The target is HypA from Eubacteriales, a protein involved in hydrogenase maturation. Its site combines an exposed pair of phenylalanines with a neighbouring strand and one face of a helix, and the binder is a nanobody.

Target sequence: MHEASIAAEILMIVFTNIKAYNLKRVTLVLIKVGTFNAIDKESLTFAFNALTKGTACEGATIDLVTIDGFELLVEKIEGE

Starting nanobody: QWQLVESGGGLVQAGGSLRLSCTASGFSISNYVMGWYRQTAGNEREWVAAIQTDGYTGYADSVKGRFTISRDNAKNTVYLQMNSLKPEDTAVYYCAARPIYPEHLRERSLYWGQGTPVTVSS

Computed backbone of the complex, before any changes:
């Protein structure tokens, strides 16, 4: 799984949550990433920041926690 | 309507073997990361094994060399061959699936089966 593709998946989840909770901007995205996915944290963060330019997520902090397994989920979104 | 159905669990003596199966209906596993988790009473589910769409596999350290995951996309089925079983392998085993497309990641990361109990007696 390429990090840019994973970042795009995450961003689609974030946009769904923006709509569901009527957020004006996003300040934090917390992501739980399974170790089986072999994701490089720096590459994922770079891809996410590139994809969020010009969106409600621009400038948001992206934070990753790892867990054994193959889960990939957005654990928390904070915004205003 | 999609579902995952596990089979093959049961009672086995330490040192024995079991083969678990998980058959999917309502979707094709060819586009899913498939895997197994297990859960003992009073604990969270723990990862056991996973297999990528391209066949790349991974295992928890506690089962490496003893367990083998495989997939048969034509039968829409994932297997877990469990050899050299130990009492600490006693758990309910859950088949799990993660789609690779974003529309499937909304409220949970994994789709789960109902579980199949495995008991390894000493």
């Amino acid at each position: 799984m390429h990090e840019a593709s994973i970042a795009a998946e995450i961003l689609m989840i974030v946009f769904t949550n923006i709509k569901a909770y009527n957020l004006k901007r996003v300040t934090l995205v917390l992501i739980k990433v399974g170790t089986f996915n072999a994701i490089d944290k720096e590459s994922l963060t770079f891809a996410f920041n590139a994809l969020t330019k010009g969106t409600a997520c621009e400038g948001a902090t992206i934070d990753l926690v790892t867990i054994d397994g193959f889960e990939l989920l957005v654990e928390k979104i904070e915004g205003e | 309507q999609w579902q995952l159905v596990e089979s093959g669990g049961g009672l086995v003596q330490a040192g024995g073997s079991l083969r678990l199966s998980c058959t999917a209906s309502g979707f094709s596993i060819s586009n899913y990361v498939m895997g197994w988790y297990r859960q003992t009473a009073g604990n969270e589910r723990e990862w056991v094994a996973a297999i990528q769409t391209d066949g790349y596999t991974g295992y928890a350290d506690s089962v490496k060399g003893r367990f083998t995951i495989s997939r048969d996309n034509a039968k829409n089925t994932v297997y877990l061959q469990m050899n050299s079983l130990k009492p600490e392998d006693t758990a309910v085993y859950y088949c799990a699936a993660r789609p690779i497309y974003p529309e499937h990641l909304r409220e949970r990361s994994l789709y789960w089966g109902q579980g199949t109990p495995v008991t390894v007696s000493s």

Residues are numbered sequentially along each chain, not by an antibody scheme. All structures and binding effects here are computed predictions, and only experiments could confirm them.

At the start, the nanobody's framework and three CDR loops gather around target Phe36 and Phe70, while CDR3 also reaches target Glu9, Ile13 and Leu72. Each round mutates the incumbent, the best nanobody so far, and is judged against it.

## Round 1: Ala50Trp

Ala50, in CDR2, rests against target Phe36 and Phe70. Replacing it with tryptophan has a strongly negative predicted effect, and no reliable bound arrangement emerges. The space beside the two rings probably fits a methyl group but not an indole. The starting design remains the incumbent.

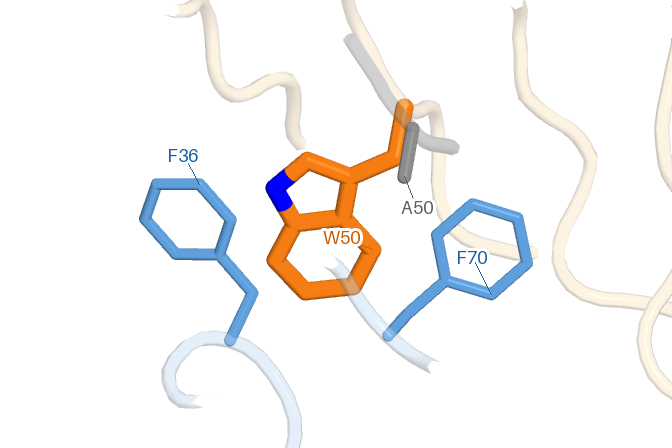
Ala50Trp beside target Phe36 and Phe70, with the old side chain in gray, the new one in orange and target residues in blue. Dashes in these pictures mark polar contacts in a single prediction; the discussion ignores those that don't recur across predictions.

## Round 2: Arg98Asp, Ile100Arg, Leu105Tyr

In CDR3, Arg98 hydrogen-bonds to target Asn37 and the Phe70 backbone while lying against Phe70 and Leu72. Ile100 grazes target Met1, and Leu105 touches target Glu9 and Ile13.

The predicted effect is strongly negative, and the variant, which cannot be placed with confidence, is dropped. A short, acidic aspartate is unlikely to reproduce arginine's bonds, though any of the three mutations could contribute.

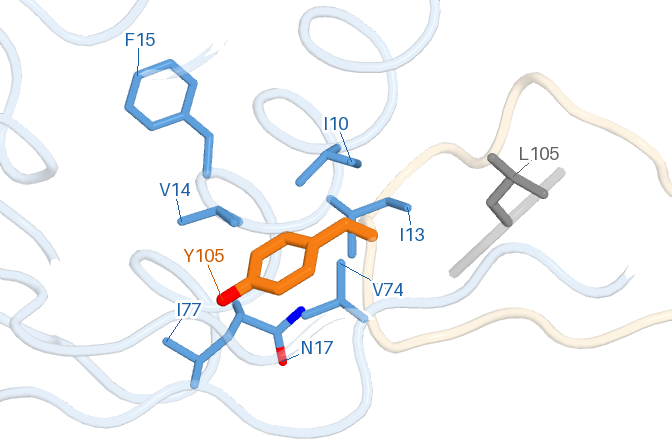
Leu105Tyr, overlaid on the earlier pose, near target Ile10, Ile13, Asn17 and Val74.

## Round 3: Ile100Leu, Pro102Ile

Both positions lie in CDR3, where Ile100 only brushes target Met1 and Pro102 leans on target Glu9. The predicted effect is essentially neutral, so the incumbent stays.

Leu100 has no lasting contact. Ile102 reaches target Ile6, Glu9, Ile10, Ile13, Leu72 and Leu73, and its backbone hydrogen-bonds to Glu9. The contacts do not explain why this broader footprint brings no net gain.

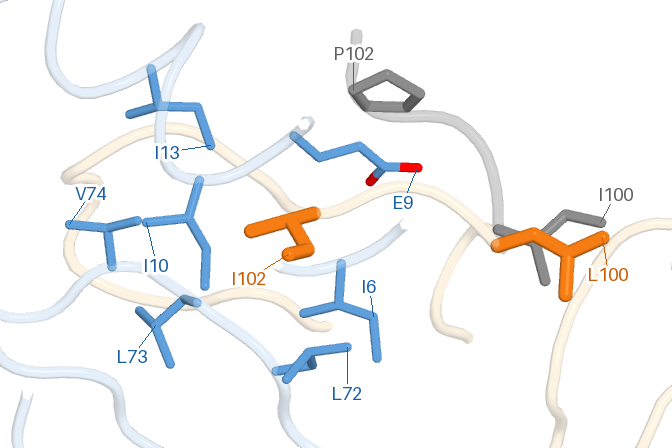
Pro102Ile and Ile100Leu near target Glu9, Ile10, Ile13 and Leu72, with the old binder overlaid on the new pose.

## Round 4: Arg98Leu, Leu105Ile, Arg106Thr

Of these CDR3 residues, Arg98 bonds to target Asn37 and Phe70, Leu105 meets target Glu9 and Ile13, and Arg106 has no consistent partner.

Together the mutations have a sharply negative predicted effect and are discarded. No dependable complex is available to inspect. Leucine cannot form side-chain hydrogen bonds, which makes position 98 a plausible but unproven cause.

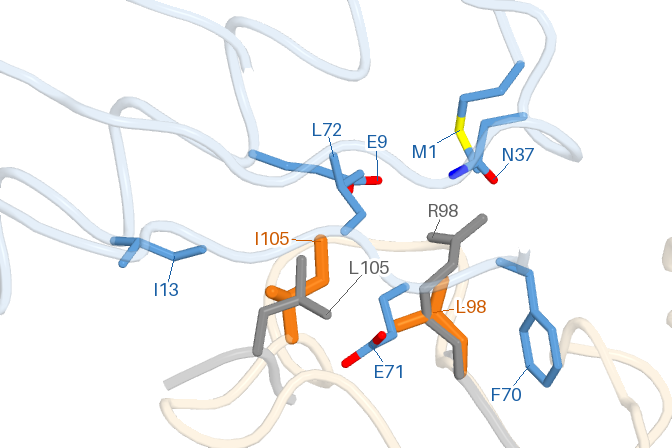
Leu105Ile and Arg98Leu, overlaid on the earlier pose, with target Glu9, Ile13, Asn37 and Phe70.

## Round 5: Ala96Phe

Ala96 sits at the base of CDR3, touching target Phe70. With phenylalanine here, the predicted effect is heavily negative and the binding geometry becomes uncertain. The added ring probably competes for the space that the target's own ring occupies. Alanine stays.

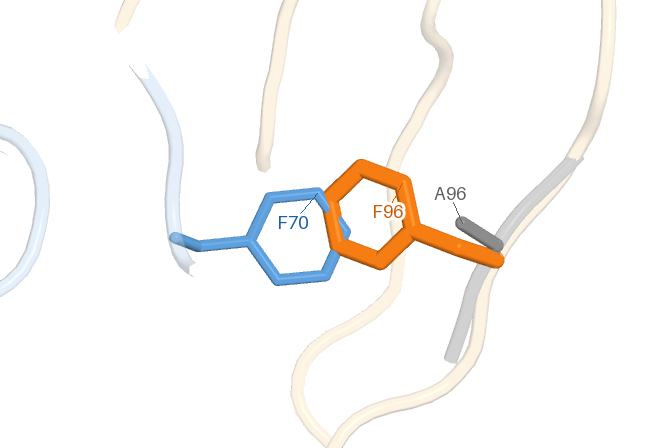
Ala96Phe, overlaid on the earlier pose, next to target Phe70.

## Round 6: Ala50Ser, Thr57Glu, Leu110Gly

In CDR2, Ala50 contacts both target phenylalanines and Thr57 skims target Phe36. Leu110, in CDR3, covers target Phe70 and Glu71.

The set is rejected for a strongly negative predicted effect, with no convincing placement on the target. Adding polarity while removing a leucine side chain may erode the nonpolar lining around the rings, but the individual effects cannot be separated.

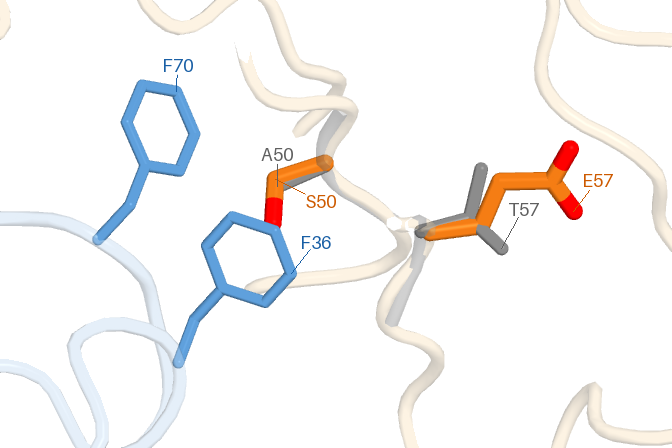
Ala50Ser and Thr57Glu, overlaid on the earlier pose, with target Phe36 and Phe70.

## Round 7: Ala50Trp, Leu105Phe

Aromatic rings replace CDR2's Ala50, which touches target Phe36 and Phe70, and CDR3's Leu105, which touches target Glu9 and Ile13.

Again the predicted effect is strongly negative, no trustworthy pose results, and the incumbent stands. Ala50Trp does as much on its own, so this round says little about phenylalanine at 105.

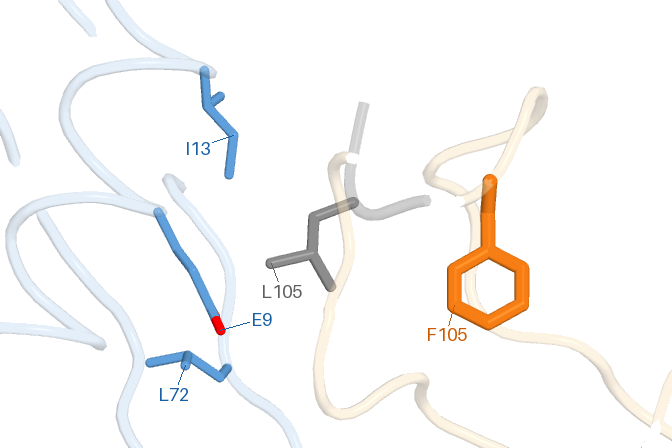
Leu105Phe, overlaid on the earlier pose, near target Glu9, Ile13 and Leu72.

## Round 8: Glu103Gln

Glu103, in CDR3, has no stable contact with the target. Glutamine keeps its approximate shape and removes its charge. The predicted effect is positive, and this variant becomes the incumbent.

Gln103 lies against target Leu73 and forms backbone-to-backbone hydrogen bonds with Leu72 and Val74, as adjacent strands do. Binder Tyr101 now meets target Glu9, and binder Pro102 reaches target Ile10. Losing a negative charge near an acidic surface probably helps the loop settle along the target strand.

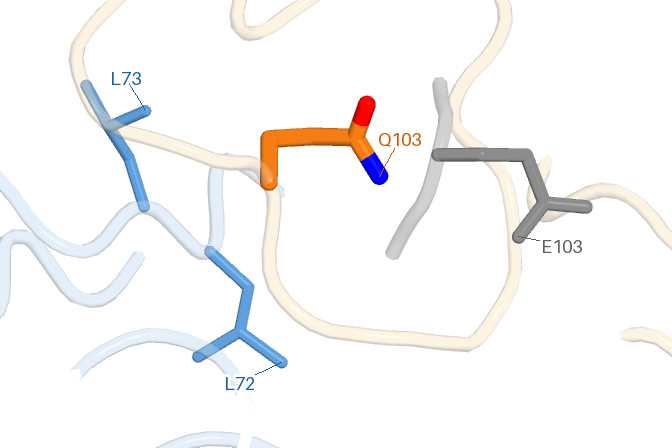
Glu103Gln beside target Leu72 and Leu73, with the old binder overlaid on the new pose.

## Round 9: Pro102Gly, Leu105Ile

In the new incumbent's CDR3, Pro102 touches target Glu9, Ile10 and Leu72. Leu105 now shares a backbone hydrogen bond with target Val74 and contacts Glu75 and Ile77.

The pair has a negative predicted effect and is not kept. Gly102 makes no steady contact, Ile105 meets target Asn17 and Val74, and binder Gln103 loses its backbone bonds. Glycine's flexibility and missing side chain may loosen the loop, though Ile105 could share the blame.

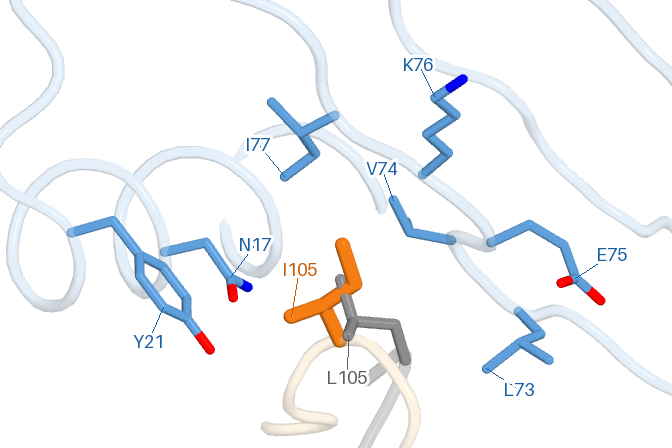
Leu105Ile among target Asn17, Val74, Glu75 and Ile77.

## Round 10: Thr57Ile, Gln103Glu, Arg106Asn

Thr57 in CDR2 and Arg106 in CDR3 lightly touch target Phe36 and Tyr21, respectively, while Gln103 pairs with the target strand. The predicted effect is negative, leaving the incumbent in place.

Ile57 and Asn106 remain marginal. The restored Glu103 loses the strand pairing and merely grazes target Glu9, which supports the inference that an acidic residue suits this position poorly.

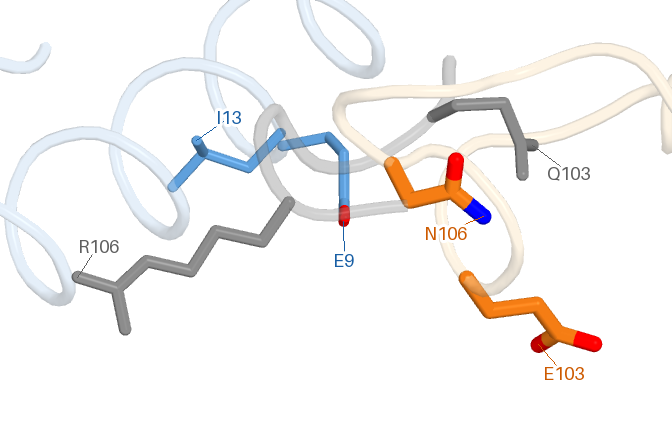
Gln103Glu and Arg106Asn with target Glu9 and Ile13, the old binder overlaid on the new pose.

## Round 11: Gly35Val, Arg98Trp

Gly35, in CDR1, just reaches target Phe70. Arg98 bonds to target Asn37 and Phe70 and also lies along Glu71 and Leu72.

A strongly negative predicted effect rules this pair out, and its position on the target is unresolved. Both mutations add bulk near target Phe70, so crowding, the loss of arginine's bonds, or both may be responsible.

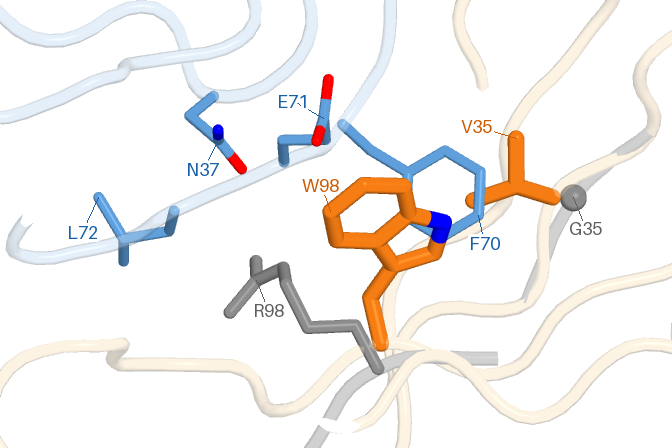
Arg98Trp and Gly35Val, overlaid on the earlier pose, with target Asn37, Phe70, Glu71 and Leu72.

## Round 12: Ile51Leu, Tyr101Asn, Ser109His

Ile51, in CDR2, brushes target Phe36. In CDR3, Tyr101 rests on target Glu9, while Ser109 hydrogen-bonds to target Glu71 and touches Leu73.

Here the predicted effect is negative, and nothing carries forward. Leu51 stays peripheral, Asn101 disengages, and His109 retains only target Leu73. Binder Ala96 and Pro102 also lose packing. The larger histidine may disturb a spot suited to serine's small hydroxyl, although it is not tested alone.

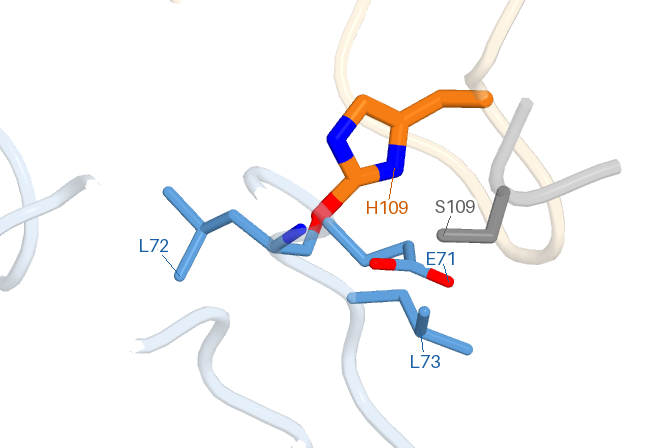
Ser109His beside target Glu71, Leu72 and Leu73.

## Round 13: Pro102Arg, Gln103Arg, Glu107Thr

Within CDR3, Pro102 contacts target Glu9, Ile10 and Leu72, Gln103 pairs with target Leu72 and Val74, and Glu107 skims target Leu73.

The combined predicted effect is strongly negative, so the incumbent holds. None of the new residues keeps a steady contact. One possibility is that a charged side chain at 102 fits the largely nonpolar patch poorly and pulls its neighbours away with it.

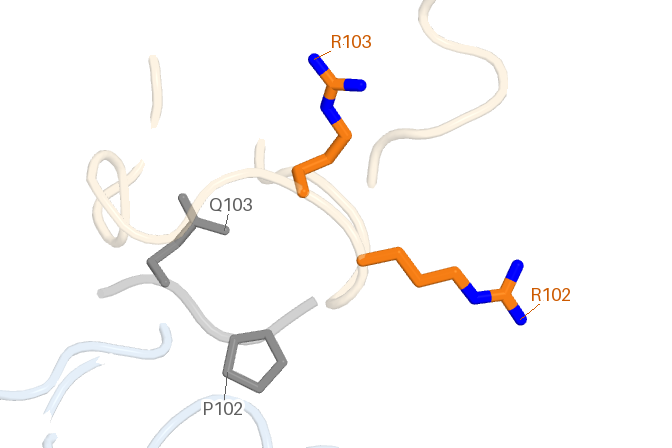
Pro102Arg and Gln103Arg, with the old binder overlaid on the new pose.

## Round 14: Tyr101Arg, Pro102Ile

These CDR3 neighbours both touch target Glu9, and Pro102 also meets target Ile10 and Leu72. Their replacement has a positive predicted effect, and both mutations join Gln103 in the incumbent.

Arg101 only grazes target Glu9 and Leu72. Ile102 bonds through its backbone to target Glu9 and nestles against Ile10, Leu72, Leu73 and Val74, plausibly filling the space between helix and strand. Pro102Ile is also part of the neutral pair in round 3, so the gain may depend on its neighbours or owe something to Arg101's charge.

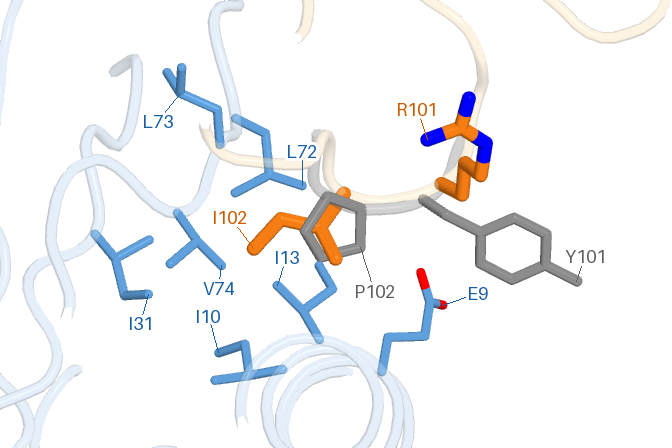
Pro102Ile and Tyr101Arg with target Glu9, Ile10, Leu72, Leu73 and Val74.

## Round 15: Tyr56Arg, Gln103Arg, His104Ala

Tyr56, in CDR2, lies against target Phe36. In CDR3, Gln103 pairs with the target strand and His104 touches target Ile13. The predicted effect is positive, and all three mutations are adopted.

Arg56 keeps the contact with target Phe36 and adds a hydrogen bond to its backbone. Arg103 preserves the pairing and lies along target Leu72 and Leu73, while Ala104 still reaches target Ile13. Added positive charge may complement this acidic target, but no single mutation can take the credit. Arg103's presence here suggests that the loss in round 13 arises from its context.

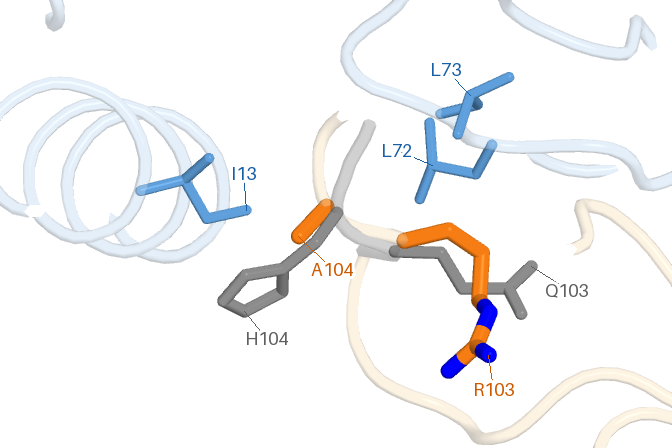
Gln103Arg and His104Ala near target Ile13, Leu72 and Leu73.

## Round 16: Arg103Tyr

Arg103 shares backbone bonds with target Leu72 and Val74 and rests against Leu72 and Leu73. For tyrosine, the predicted effect is strongly negative, so arginine is retained.

Tyr103 keeps only the bond to target Val74. Binder Ile102 loses target Val74, and binder Ala104 loses target Ile13. A rigid ring probably cannot follow the strand as the flexible chains of glutamine and arginine do.

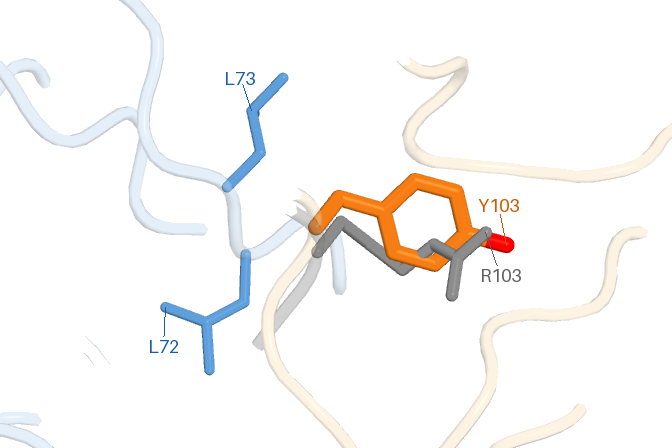
Arg103Tyr beside target Leu72 and Leu73.

## Round 17: Arg98Phe, Ile102Phe

In CDR3, Arg98 bonds to target Asn37 and Phe70, while Ile102 sits among target Glu9, Ile10, Ile31 and Leu72 to Val74.

The two phenylalanines have a severely negative predicted effect, yield no credible complex and are set aside. Lost hydrogen bonds at 98 or excess bulk at 102 could each account for this.

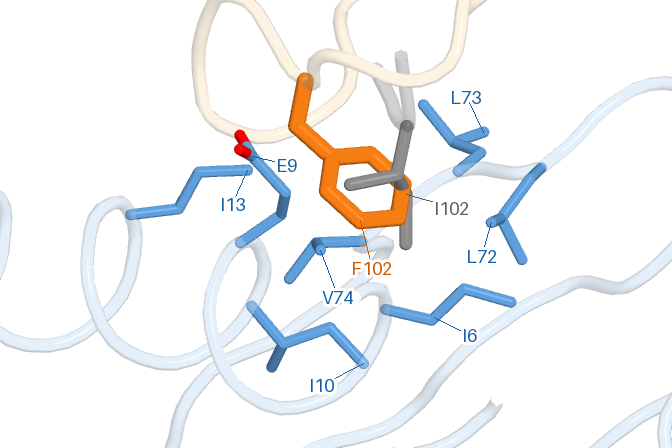
Ile102Phe among target Ile6, Glu9, Ile10, Ile13 and Leu72 to Val74.

## Round 18: Arg103Tyr, Leu105Ile

Arg103 pairs with the target strand, and Leu105, further along CDR3, touches target Val74, Glu75 and Lys76. The predicted effect is strongly negative, and the incumbent is unchanged.

Tyr103 keeps both backbone bonds but loses its packing. Ile105 gains a backbone bond to target Val74 and contacts Lys76 and Ile77. As in round 16, binder Ile102 and Ala104 lose target Val74 and Ile13, respectively, suggesting that backbone pairing is insufficient without well-fitted side chains.

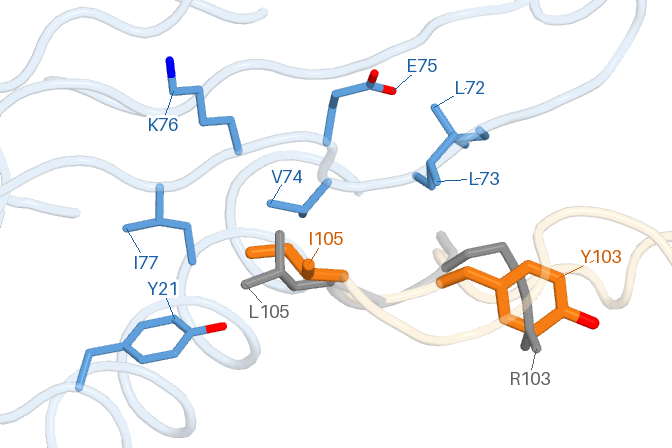
Leu105Ile and Arg103Tyr along target Leu72 to Ile77.

## What the target wants

The best design is the one from round 15, with a confidently modelled interface and predicted binding far better than at the start. It carries Tyr56Arg, Tyr101Arg, Pro102Ile, Glu103Arg and His104Ala.

Final nanobody: QWQLVESGGGLVQAGGSLRLSCTASGFSISNYVMGWYRQTAGNEREWVAAIQTDGRTGYADSVKGRFTISRDNAKNTVYLQMNSLKPEDTAVYYCAARPIRIRALRERSLYWGQGTPVTVSS

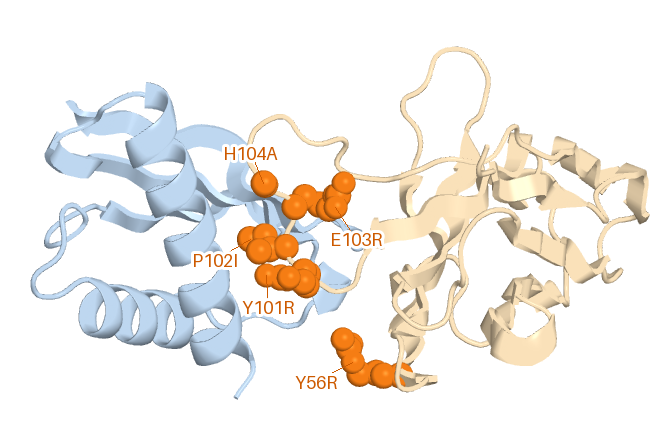
The final complex, with the target in pale blue, the binder in pale orange and side chains that differ from the start as orange spheres.

The predictions favor a close enclosure of target Phe36 and Phe70, built from binder Val33, Tyr37, Trp47, Ala50, Gln52, Arg56, Ala96, Arg98 and Leu110. Binder positions 50 and 96 appear to need small side chains. Arg98, with its bonds to target Asn37 and Phe70, looks worth keeping: every variant lacking it fares far worse, although each has other mutations too.

They also favor a CDR3 that runs along the target strand while touching the helix. In the binder, that means an aliphatic residue at 102 and a flexible, non-acidic one such as glutamine or arginine at 103, whose backbone pairs with target Leu72 and Val74. Alanine suffices at 104, leucine serves at 105, and Ser109 supplies a hydrogen bond to target Glu71.

The clearest things to avoid, by these predictions, are large rings at binder positions 50 and 96 and glutamate or tyrosine at 103. Glycine and arginine at 102 are also suspect, though that evidence comes only from combined mutations.